Minibinder substitutions against an IrrE N-terminal-like domain protein

The surface this binder covers is a largely hydrophobic patch of loops and neighboring strands on an IrrE N-terminal-like domain-containing protein from Deinococcus. The binder is an 89-residue miniprotein. None of these designs has been made or assayed, so all structures and binding outcomes are computed.

Target sequence: MRLSVVPLVLCSFLASCAPRVLGAPGWEIDALSTKASVKLVNAAEFGFCKDSLVGCSVPMGQGCVIMLDKTYFLNGTDRQKVLLLAHEFGHCLDGSKLLYSHNRFGDAGKIYGQYYAPASEGFAEAYARAYLEKCGTNLAPLGWGKGEKCELPDPKQVTAQNLLK

Starting binder: MKKFELKLTNDQQEEVNQALNFAEEVAEELPDNKELLEAIKETRKTAKKNKKAAKLVLEFFVLVVEDETPEEFGKKFIQFFHMFILPLQ

This is the structural model for those sequences.
């Protein structure tokens, strides 16, 4: 049966206002000249996130797609939400602002993180901690919730020292 | 660009074919589409033999913004092919 012709009627009739098969709830980030699409998914079952149960991000087109585990993100503490979302946005900034140089995080990330190695993960985690230090749990700059304005950390100024905080 | 509407079935291969047929329709809107058409062709071959690839095709469409231009869709599909499908061949 083709359901797309009369969506409102079929949604009510099916007793399931289930989202379209190929959609996910989400929002957009437009910050630091970087655009990202955030999608809430079941990360354990989403093949794009095979090595992470809480989230991942990938470059896509001229921007970035951030996938967050819906349950983990929505039910997480404010600190967990910030560290996850800012970490994934850090990967987007790594691409857009740093050309995937990871801001030179090579061995420094290993020294401070003991297996947040590879260097890309060290940078993203350091960015998340810089974000937390500068903006607290205010995710409004990343498109989630309400909050006061906050100037985001410059990814070029994030170093391995941020992992010590 | 025309909106993609998937007809739900219990046959994953039929759903993948609908998605890739749509990708071909988008490619036909582009003047320089050889790389995209080759990526779609190779994706279709891989998805027939590999259930993980078939699932990834459908997930790619979950992630695509509805208001994409044919040019942006094509760039995203080519990146998707190189990052996720080619390693499974």
């Amino acid at each position: 049966m083709r359901l797309s012709v009369v969506p409102l009627v079929l949604c009510s009739f099916l007793a399931s206002c289930a989202p379209r098969v190929l959609g996910a709830p989400g929002w957009e980030i437009d910050a630091l000249s970087t655009k990202a699409s955030v999608k809430l998914v079941n990360a354990a079952e989403f093949g794009f996130c095979k090595d992470s149960l809480v989230g991942c991000s990938v470059p896509m087109g001229q921007g970035c797609v951030i996938m967050l585990d819906k349950t983990y993100f929505l039910n997480g503490t404010d600190r967990q939400k910030v560290l996850l979302l800012a970490h994934e946005f850090g990967h987007c900034l790594d691409g857009s602002k740093l050309l995937y140089s990871h801001n030179r995080f090579g061995d420094a990330g290993k020294i401070y993180g003991q297996y947040y190695a590879p260097a890309s993960e060290g940078f993203a985690e350091a960015y998340a901690r810089a974000y937390l230090e500068k903006c607290g749990t205010n995710l409004a700059p990343l498109g989630w919730g309400k909050g006061e304005k906050c100037e985001l950390p410059d990814p070029k100024q994030v170093t391995a020292q941020n992992l010590l905080k | 660009m025309k909106k993609f509407e998937l007809k739900l079935t219990n046959d994953q291969q039929e759903e993948v074919n609908q998605a890739l047929n749509f990708a071909e329709e988008v490619a036909e809107e582009l003047p320089d589409n050889k790389e995209l058409l080759e990526a779609i062709k190779e994706t279709r071959k891989t998805a027939k033999k590999n259930k993980k690839a078939a699932k990834l095709v459908l997930e790619f469409f979950v992630l695509v913004v509805e208001d994409e231009t044919p040019e942006e869709f094509g760039k995203k599909f080519i990146q998707f092919f190189h990052m996720f499908i080619l390693p499974l061949q």

At the start, binder helix 3 lies across target F46, G47 and F48, and helix 4 covers target F48 and the loop from P59 to G61. Binder F4 and L6, in the N-terminal loop, rest against target L22. Each round applies its substitutions to the best design so far.

Round 1. Together, F4L, K75S, K76M and F84E are a large predicted loss for binding. The variant has no reliable docked position, so its contacts are unknown. Before the change, binder F4 meets target L22, K75 grazes target Q62, K76 lies along target M60 and G61, and F84 sits against target F48. Putting a carboxylate in place of that last aromatic contact is a plausible cost, though it is not tested alone.

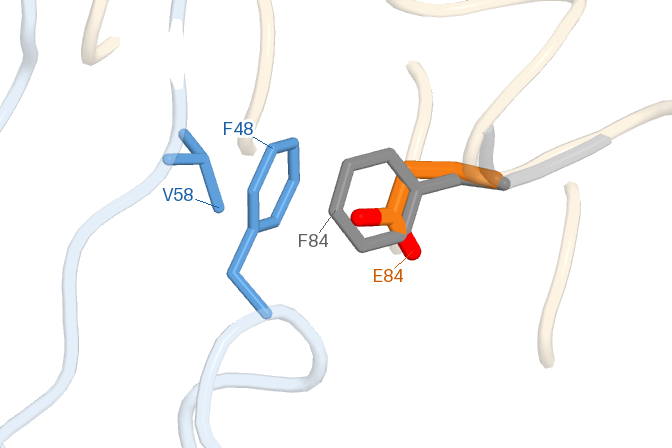
F84E near target F48 and V58, with the variant laid onto the earlier design's pose, the old side chain gray, the new one orange and target residues blue. Dashes in these pictures mark polar contacts in a single prediction; the text counts only contacts that most of the models share.

Round 2. Following E5K, V62I, E66D and Q79K, the binder is predicted to bind much more weakly. Again no dependable pose emerges. Binder E5 and E66 have no lasting target contact to lose. V62, however, fits among target L22, G23 and F46, where an extra methyl group may be hard to accommodate. Q79 touches target M60 and hydrogen-bonds to the backbone of target G61, an arrangement lysine may not preserve.

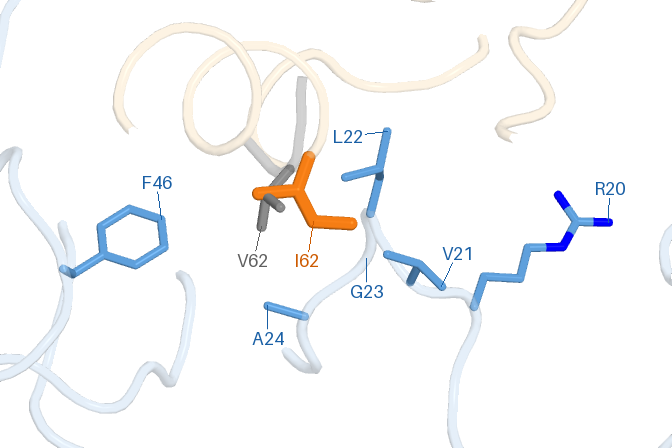
V62I near target L22, G23 and F46, with the variant laid onto the earlier design's pose.

Round 3. Introducing E59G and M83Y is expected to lower binding sharply. The model cannot place this variant with confidence. Binder E59 normally lies against target F46 and F48 and hydrogen-bonds to the backbone of target G47. Glycine has no side chain for either job and tends to weaken a helix. M83Y also puts a rigid ring where a flexible chain meets target P59.

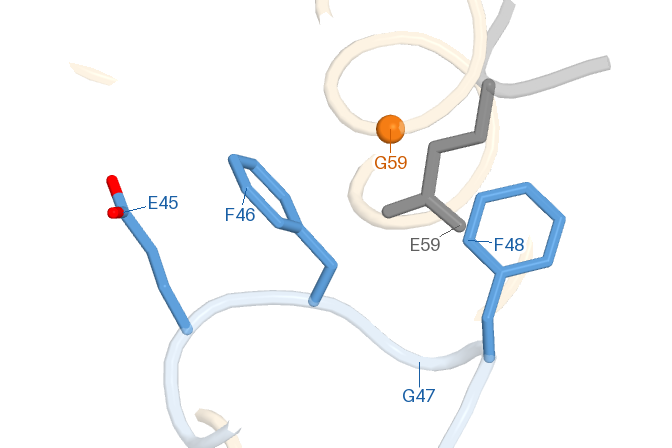
E59G beside target E45, F46, G47 and F48.

Round 4. The substitution set K2R and K7I outperforms the best design so far in predicted binding and replaces it. Neither lysine has a steady target contact, and R2 makes none either. Binder I7 now rests against target P19, while K3 gains target V21 and V62 loses target L22. A branched hydrocarbon suits a proline ring, so I7 is the likelier contributor.

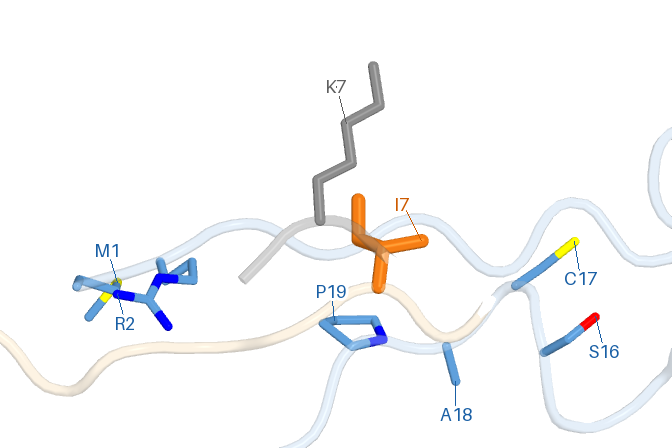
K7I beside target S16, C17, A18 and P19.

Round 5. L8E with K75E is a large predicted gain for binding, and both are carried forward. Binder L8 already lies against target R20. Glutamate keeps that contact and adds a salt bridge to the arginine. In helix 4, K75 only brushes target Q62, whereas E75 contacts target G61 and Q62 and hydrogen-bonds to the latter. Both positions gain a polar partner, and either or both may account for the improvement.

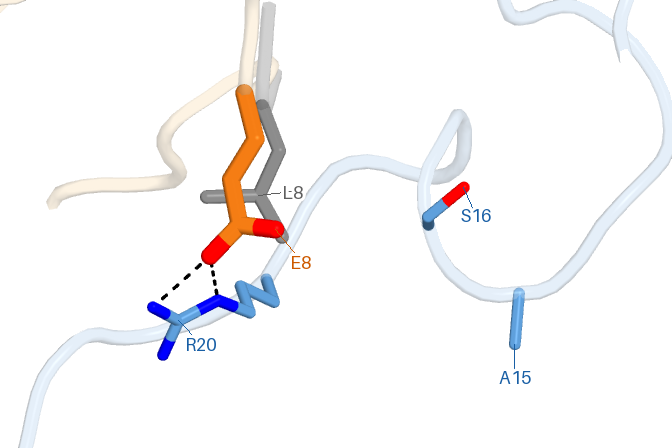
L8E beside target A15, S16 and R20.

Round 6. Following V65E, E66D, K76M and Q79S, predicted binding is stronger, and this becomes the best design so far. Binder V65 hardly reaches target K39, but E65 forms a salt bridge with it and a hydrogen bond to target S37. The drawback is that binder E65 and D67 now sit near the like-charged target E28. D66 skims target V21, as E66 does before it.

Binder M76 keeps a nonpolar contact with target M60 but no longer meets target G61. The small S79 preserves both the M60 contact and the hydrogen bond to the G61 backbone. Elsewhere, binder L63 loses target M60, and E75 loses its G61 contact and its hydrogen bond to Q62. K76M and E66D also appear in rounds 1 and 2, which suggests that neither explains those losses by itself.

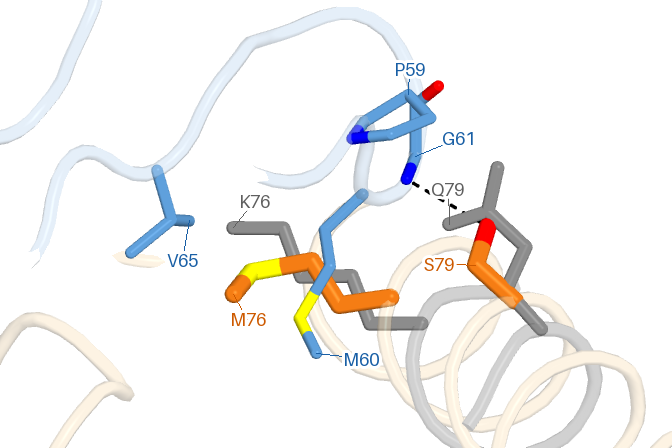
Q79S and K76M beside target P59, M60, G61 and V65.

Round 7. Introducing F61Y and E65M should leave binding about the same, and the pair is not adopted. Binder Y61 touches target L22 just as phenylalanine does. M65 lies against target E28 and S37, giving up the salt bridge and hydrogen bond but also removing a negative charge beside E28, and these effects may cancel. Target M60 exchanges its contact with binder F60 for contacts with L63 and F84.

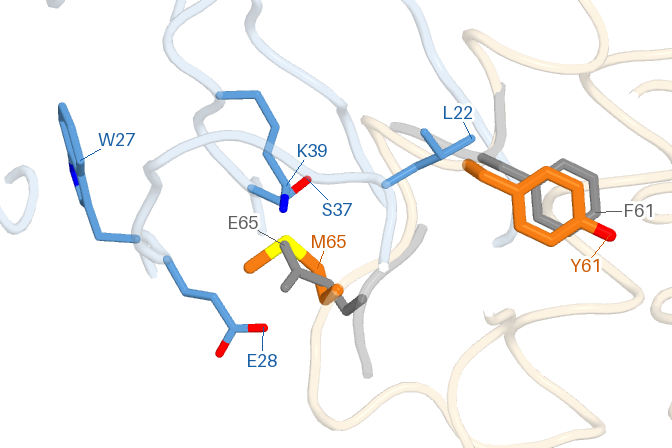
E65M and F61Y among target L22, W27, E28, S37 and K39.

Round 8. Against the best design so far, L6N with F61W falls far short in predicted binding. Binder L6 contacts target L22 and makes a backbone-to-backbone hydrogen bond with target R20, while N6 holds no steady contact. W61 leaves target L22 for P19, and the pose shifts. New backbone hydrogen bonds join binder W61, V62 and V64 to target G23 and A24, but binder K3 loses target V21 and the salt bridge from E8 to target R20 breaks. The new bonds apparently cannot make up for a detached N-terminal loop.

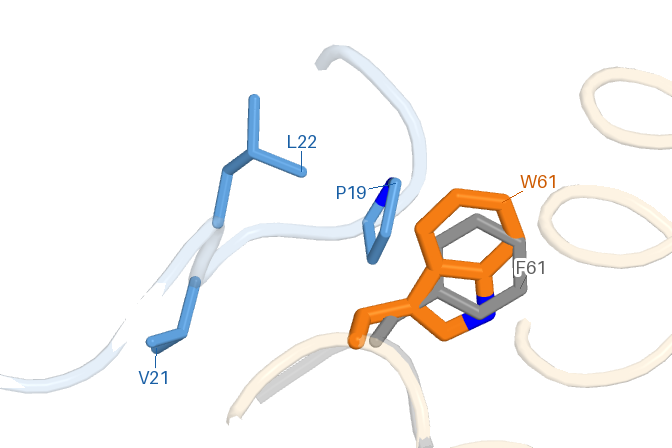
F61W near target P19, V21 and L22, with the old binder laid onto the new pose.

Round 9. F4I plus M76I is a large loss for binding in the model. Binder F4 by now only grazes target R20, V21 and L22, and I4 makes firmer contact with L22. I76 still meets target M60. Binder E15 gains a salt bridge to target R20, and E75 loses target Q62. These modest changes do not explain so large a drop.

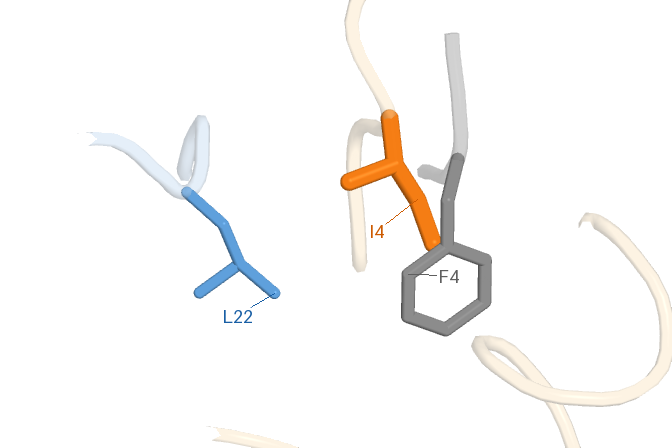
F4I beside target L22.

Round 10. Following F4P and I7L, the binder is expected to bind more weakly. Binder P4 skims target R20 and V21 but misses L22, and L7 hardly reaches target P19, against which isoleucine sits well. Binder E8 loses its salt bridge to target R20 while E15 gains one. K3 adds a hydrogen bond to the target L22 backbone, and E75 loses target Q62. Proline's constrained backbone or leucine's different branching may be reseating the loop.

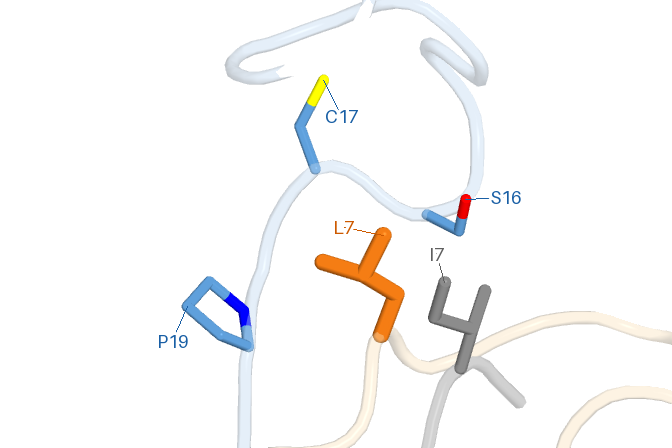
I7L beside target S16, C17 and P19.

Round 11. Introducing F4W and L63M is predicted to lower binding greatly. No trustworthy complex is obtained. Binder L63 nests among target K39, F46, F48, V65 and M67, a site that a longer, unbranched methionine may fill less well. The bulk of W4 could also disturb the N-terminal loop, and the two effects cannot be separated.

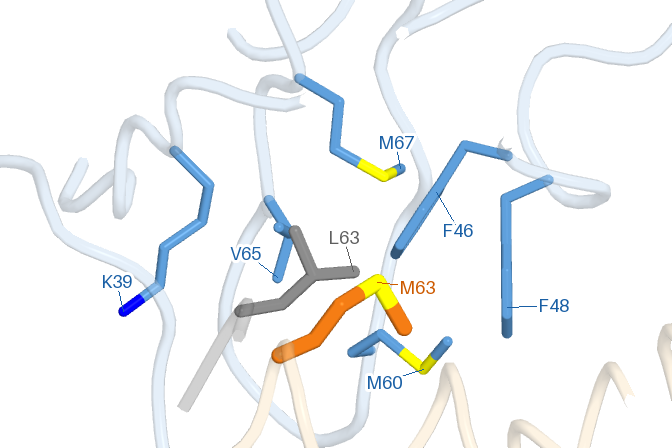
L63M among target K39, F46, F48, M60, V65 and M67.

Round 12. The substitution set E5K and E59F underperforms the best design so far by a wide predicted margin. Binder K5 keeps the glutamate's contact with target P19 and adds target V21. F59 lies against target E45, F46 and F48 but cannot make the side-chain hydrogen bond to the target G47 backbone. Binder L63 and F84 also gain target M60. The added nonpolar contact does not rescue the design, which hints that the lost hydrogen bond matters.

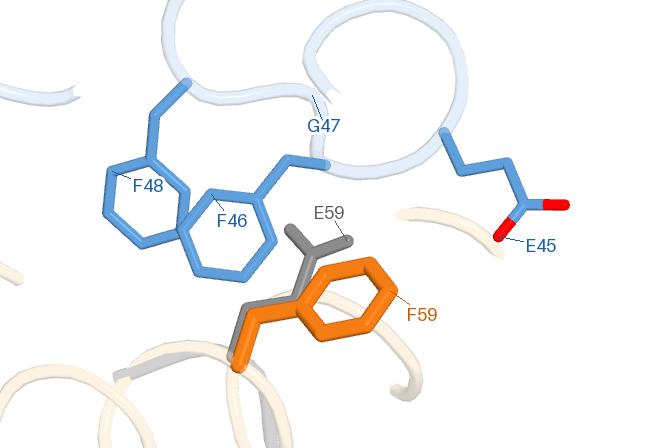
E59F beside target E45, F46, G47 and F48.

Round 13. The combination F4M, E8F, E59K and V62L is a heavy predicted loss for binding. With no credible pose, only the old contacts offer clues. Binder F8 cannot form a salt bridge with target R20, and K59 reverses the charge beside target G47. L62 enlarges a residue fitted against target G23 and F46, while M4 replaces a ring that makes only light contact.

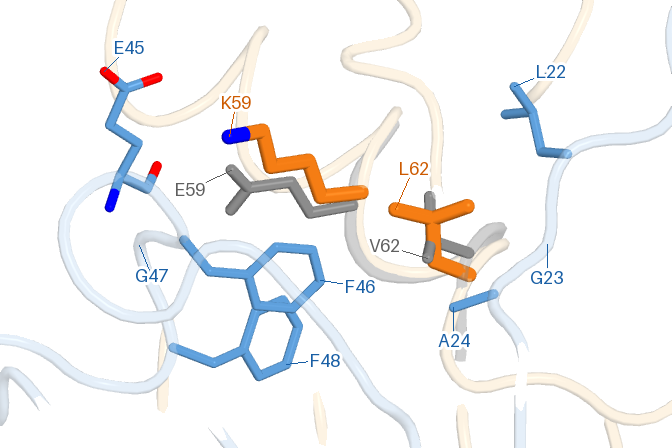
V62L and E59K near target L22, G23, F46, G47 and F48, with the variant laid onto the earlier design's pose.

Round 14. Following E59Q, E75D, F80Y and M83R, modelled binding is far weaker. Binder Q59 keeps target F46 but loses F48, and its hydrogen bond goes to the backbone of target E45 instead of G47. The shorter D75 only brushes target G61 and Q62. Y80 moves from target F48 to M60, and R83 from target P59 to V58. Binder L63 also trades target F48 for M60, and L56 loses target G47. Uncovering F48 is a likely reason for the drop.

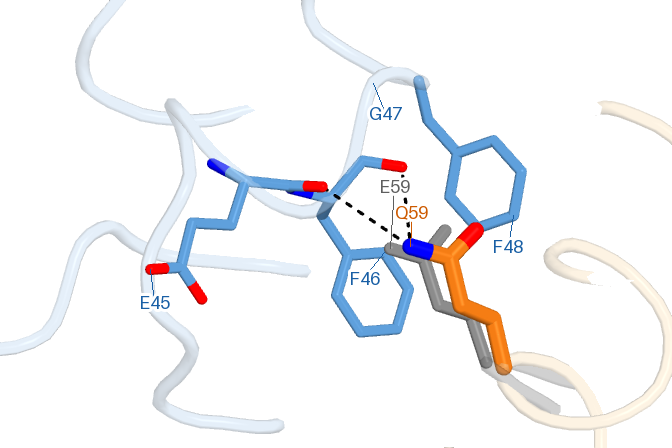
E59Q beside target E45, F46, G47 and F48.

Round 15. Introducing E8K, E59K, E75S and F80W is expected to reduce binding steeply. The variant's placement is too uncertain to read contacts from. Binder K8 would put a positive charge beside target R20, and K59 removes the carboxylate near target G47. S75 may be too short to reach target Q62, and W80 may crowd target F48.

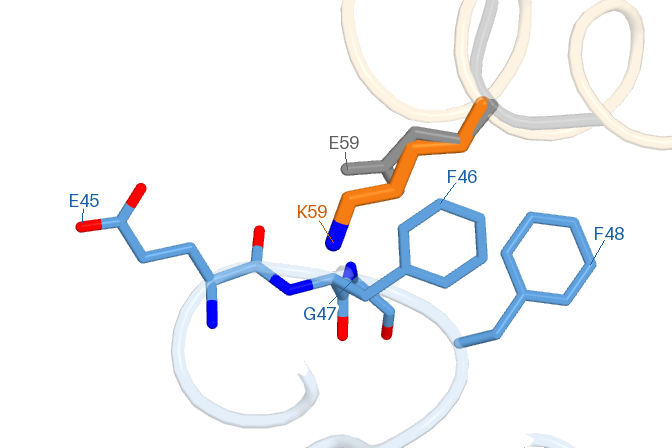
E59K near target E45, F46, G47 and F48, with the variant laid onto the earlier design's pose.

Round 16. Compared with the best design so far, E59I with F84M does far worse in predicted binding. This variant also lacks a settled pose. Binder I59 has no polar group to offer the target G47 backbone, and M84 removes the aromatic ring that meets target F48 and V58. Either change could loosen the hold around F48.

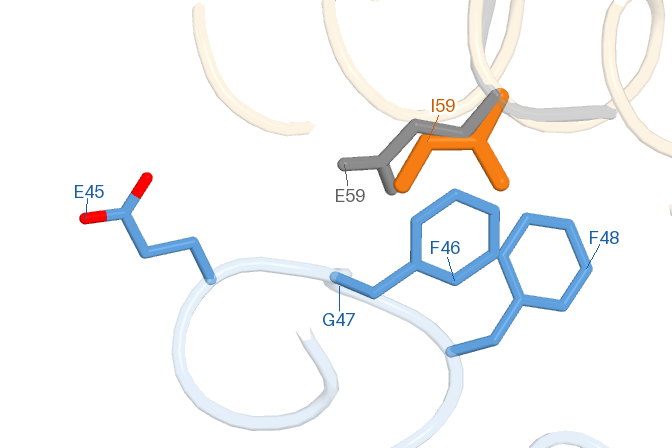
E59I near target E45, F46, G47 and F48, with the variant laid onto the earlier design's pose.

The best design overall is that of round 6, carrying K2R, K7I, L8E, V65E, E66D, K75E, K76M and Q79S. Its predicted binding is far better than that of the starting binder, and its interface is modelled with confidence.

Final binder: MRKFELIETNDQQEEVNQALNFAEEVAEELPDNKELLEAIKETRKTAKKNKKAAKLVLEFFVLVEDDETPEEFGEMFISFFHMFILPLQ

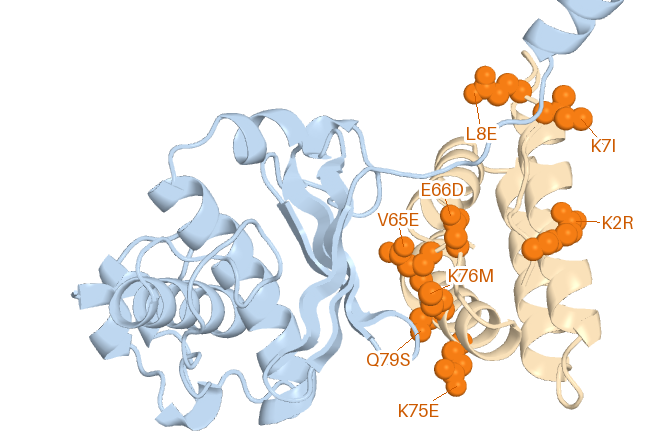
The whole final complex, with the target pale blue, the binder pale orange and side chains that differ from the start as orange spheres.

The predictions favor a hydrophobic core over target F46 and F48, built from binder L56, V62, L63, F80 and F84, with E59 hydrogen-bonding to the target G47 backbone. In the N-terminal loop they favor leucine at 6 against target L22, isoleucine at 7 against target P19 and glutamate at 8 paired with target R20. On helix 4, the favored set is glutamate at 75 by target Q62, methionine at 76 on target M60, serine at 79 by the target G61 backbone and methionine at 83 on target P59. Binder positions 61 and 65 look more tolerant, accepting tyrosine and methionine together.

Every variant that replaces binder E59 or F4 is predicted to bind more weakly, although neither is changed alone and F4's light contacts do not explain the pattern. With the same caution about combined substitutions, the predictions argue against enlarging binder V62, altering the side chains around target F48, stripping the nonpolar contact from binder position 6, or placing a positive charge beside target R20.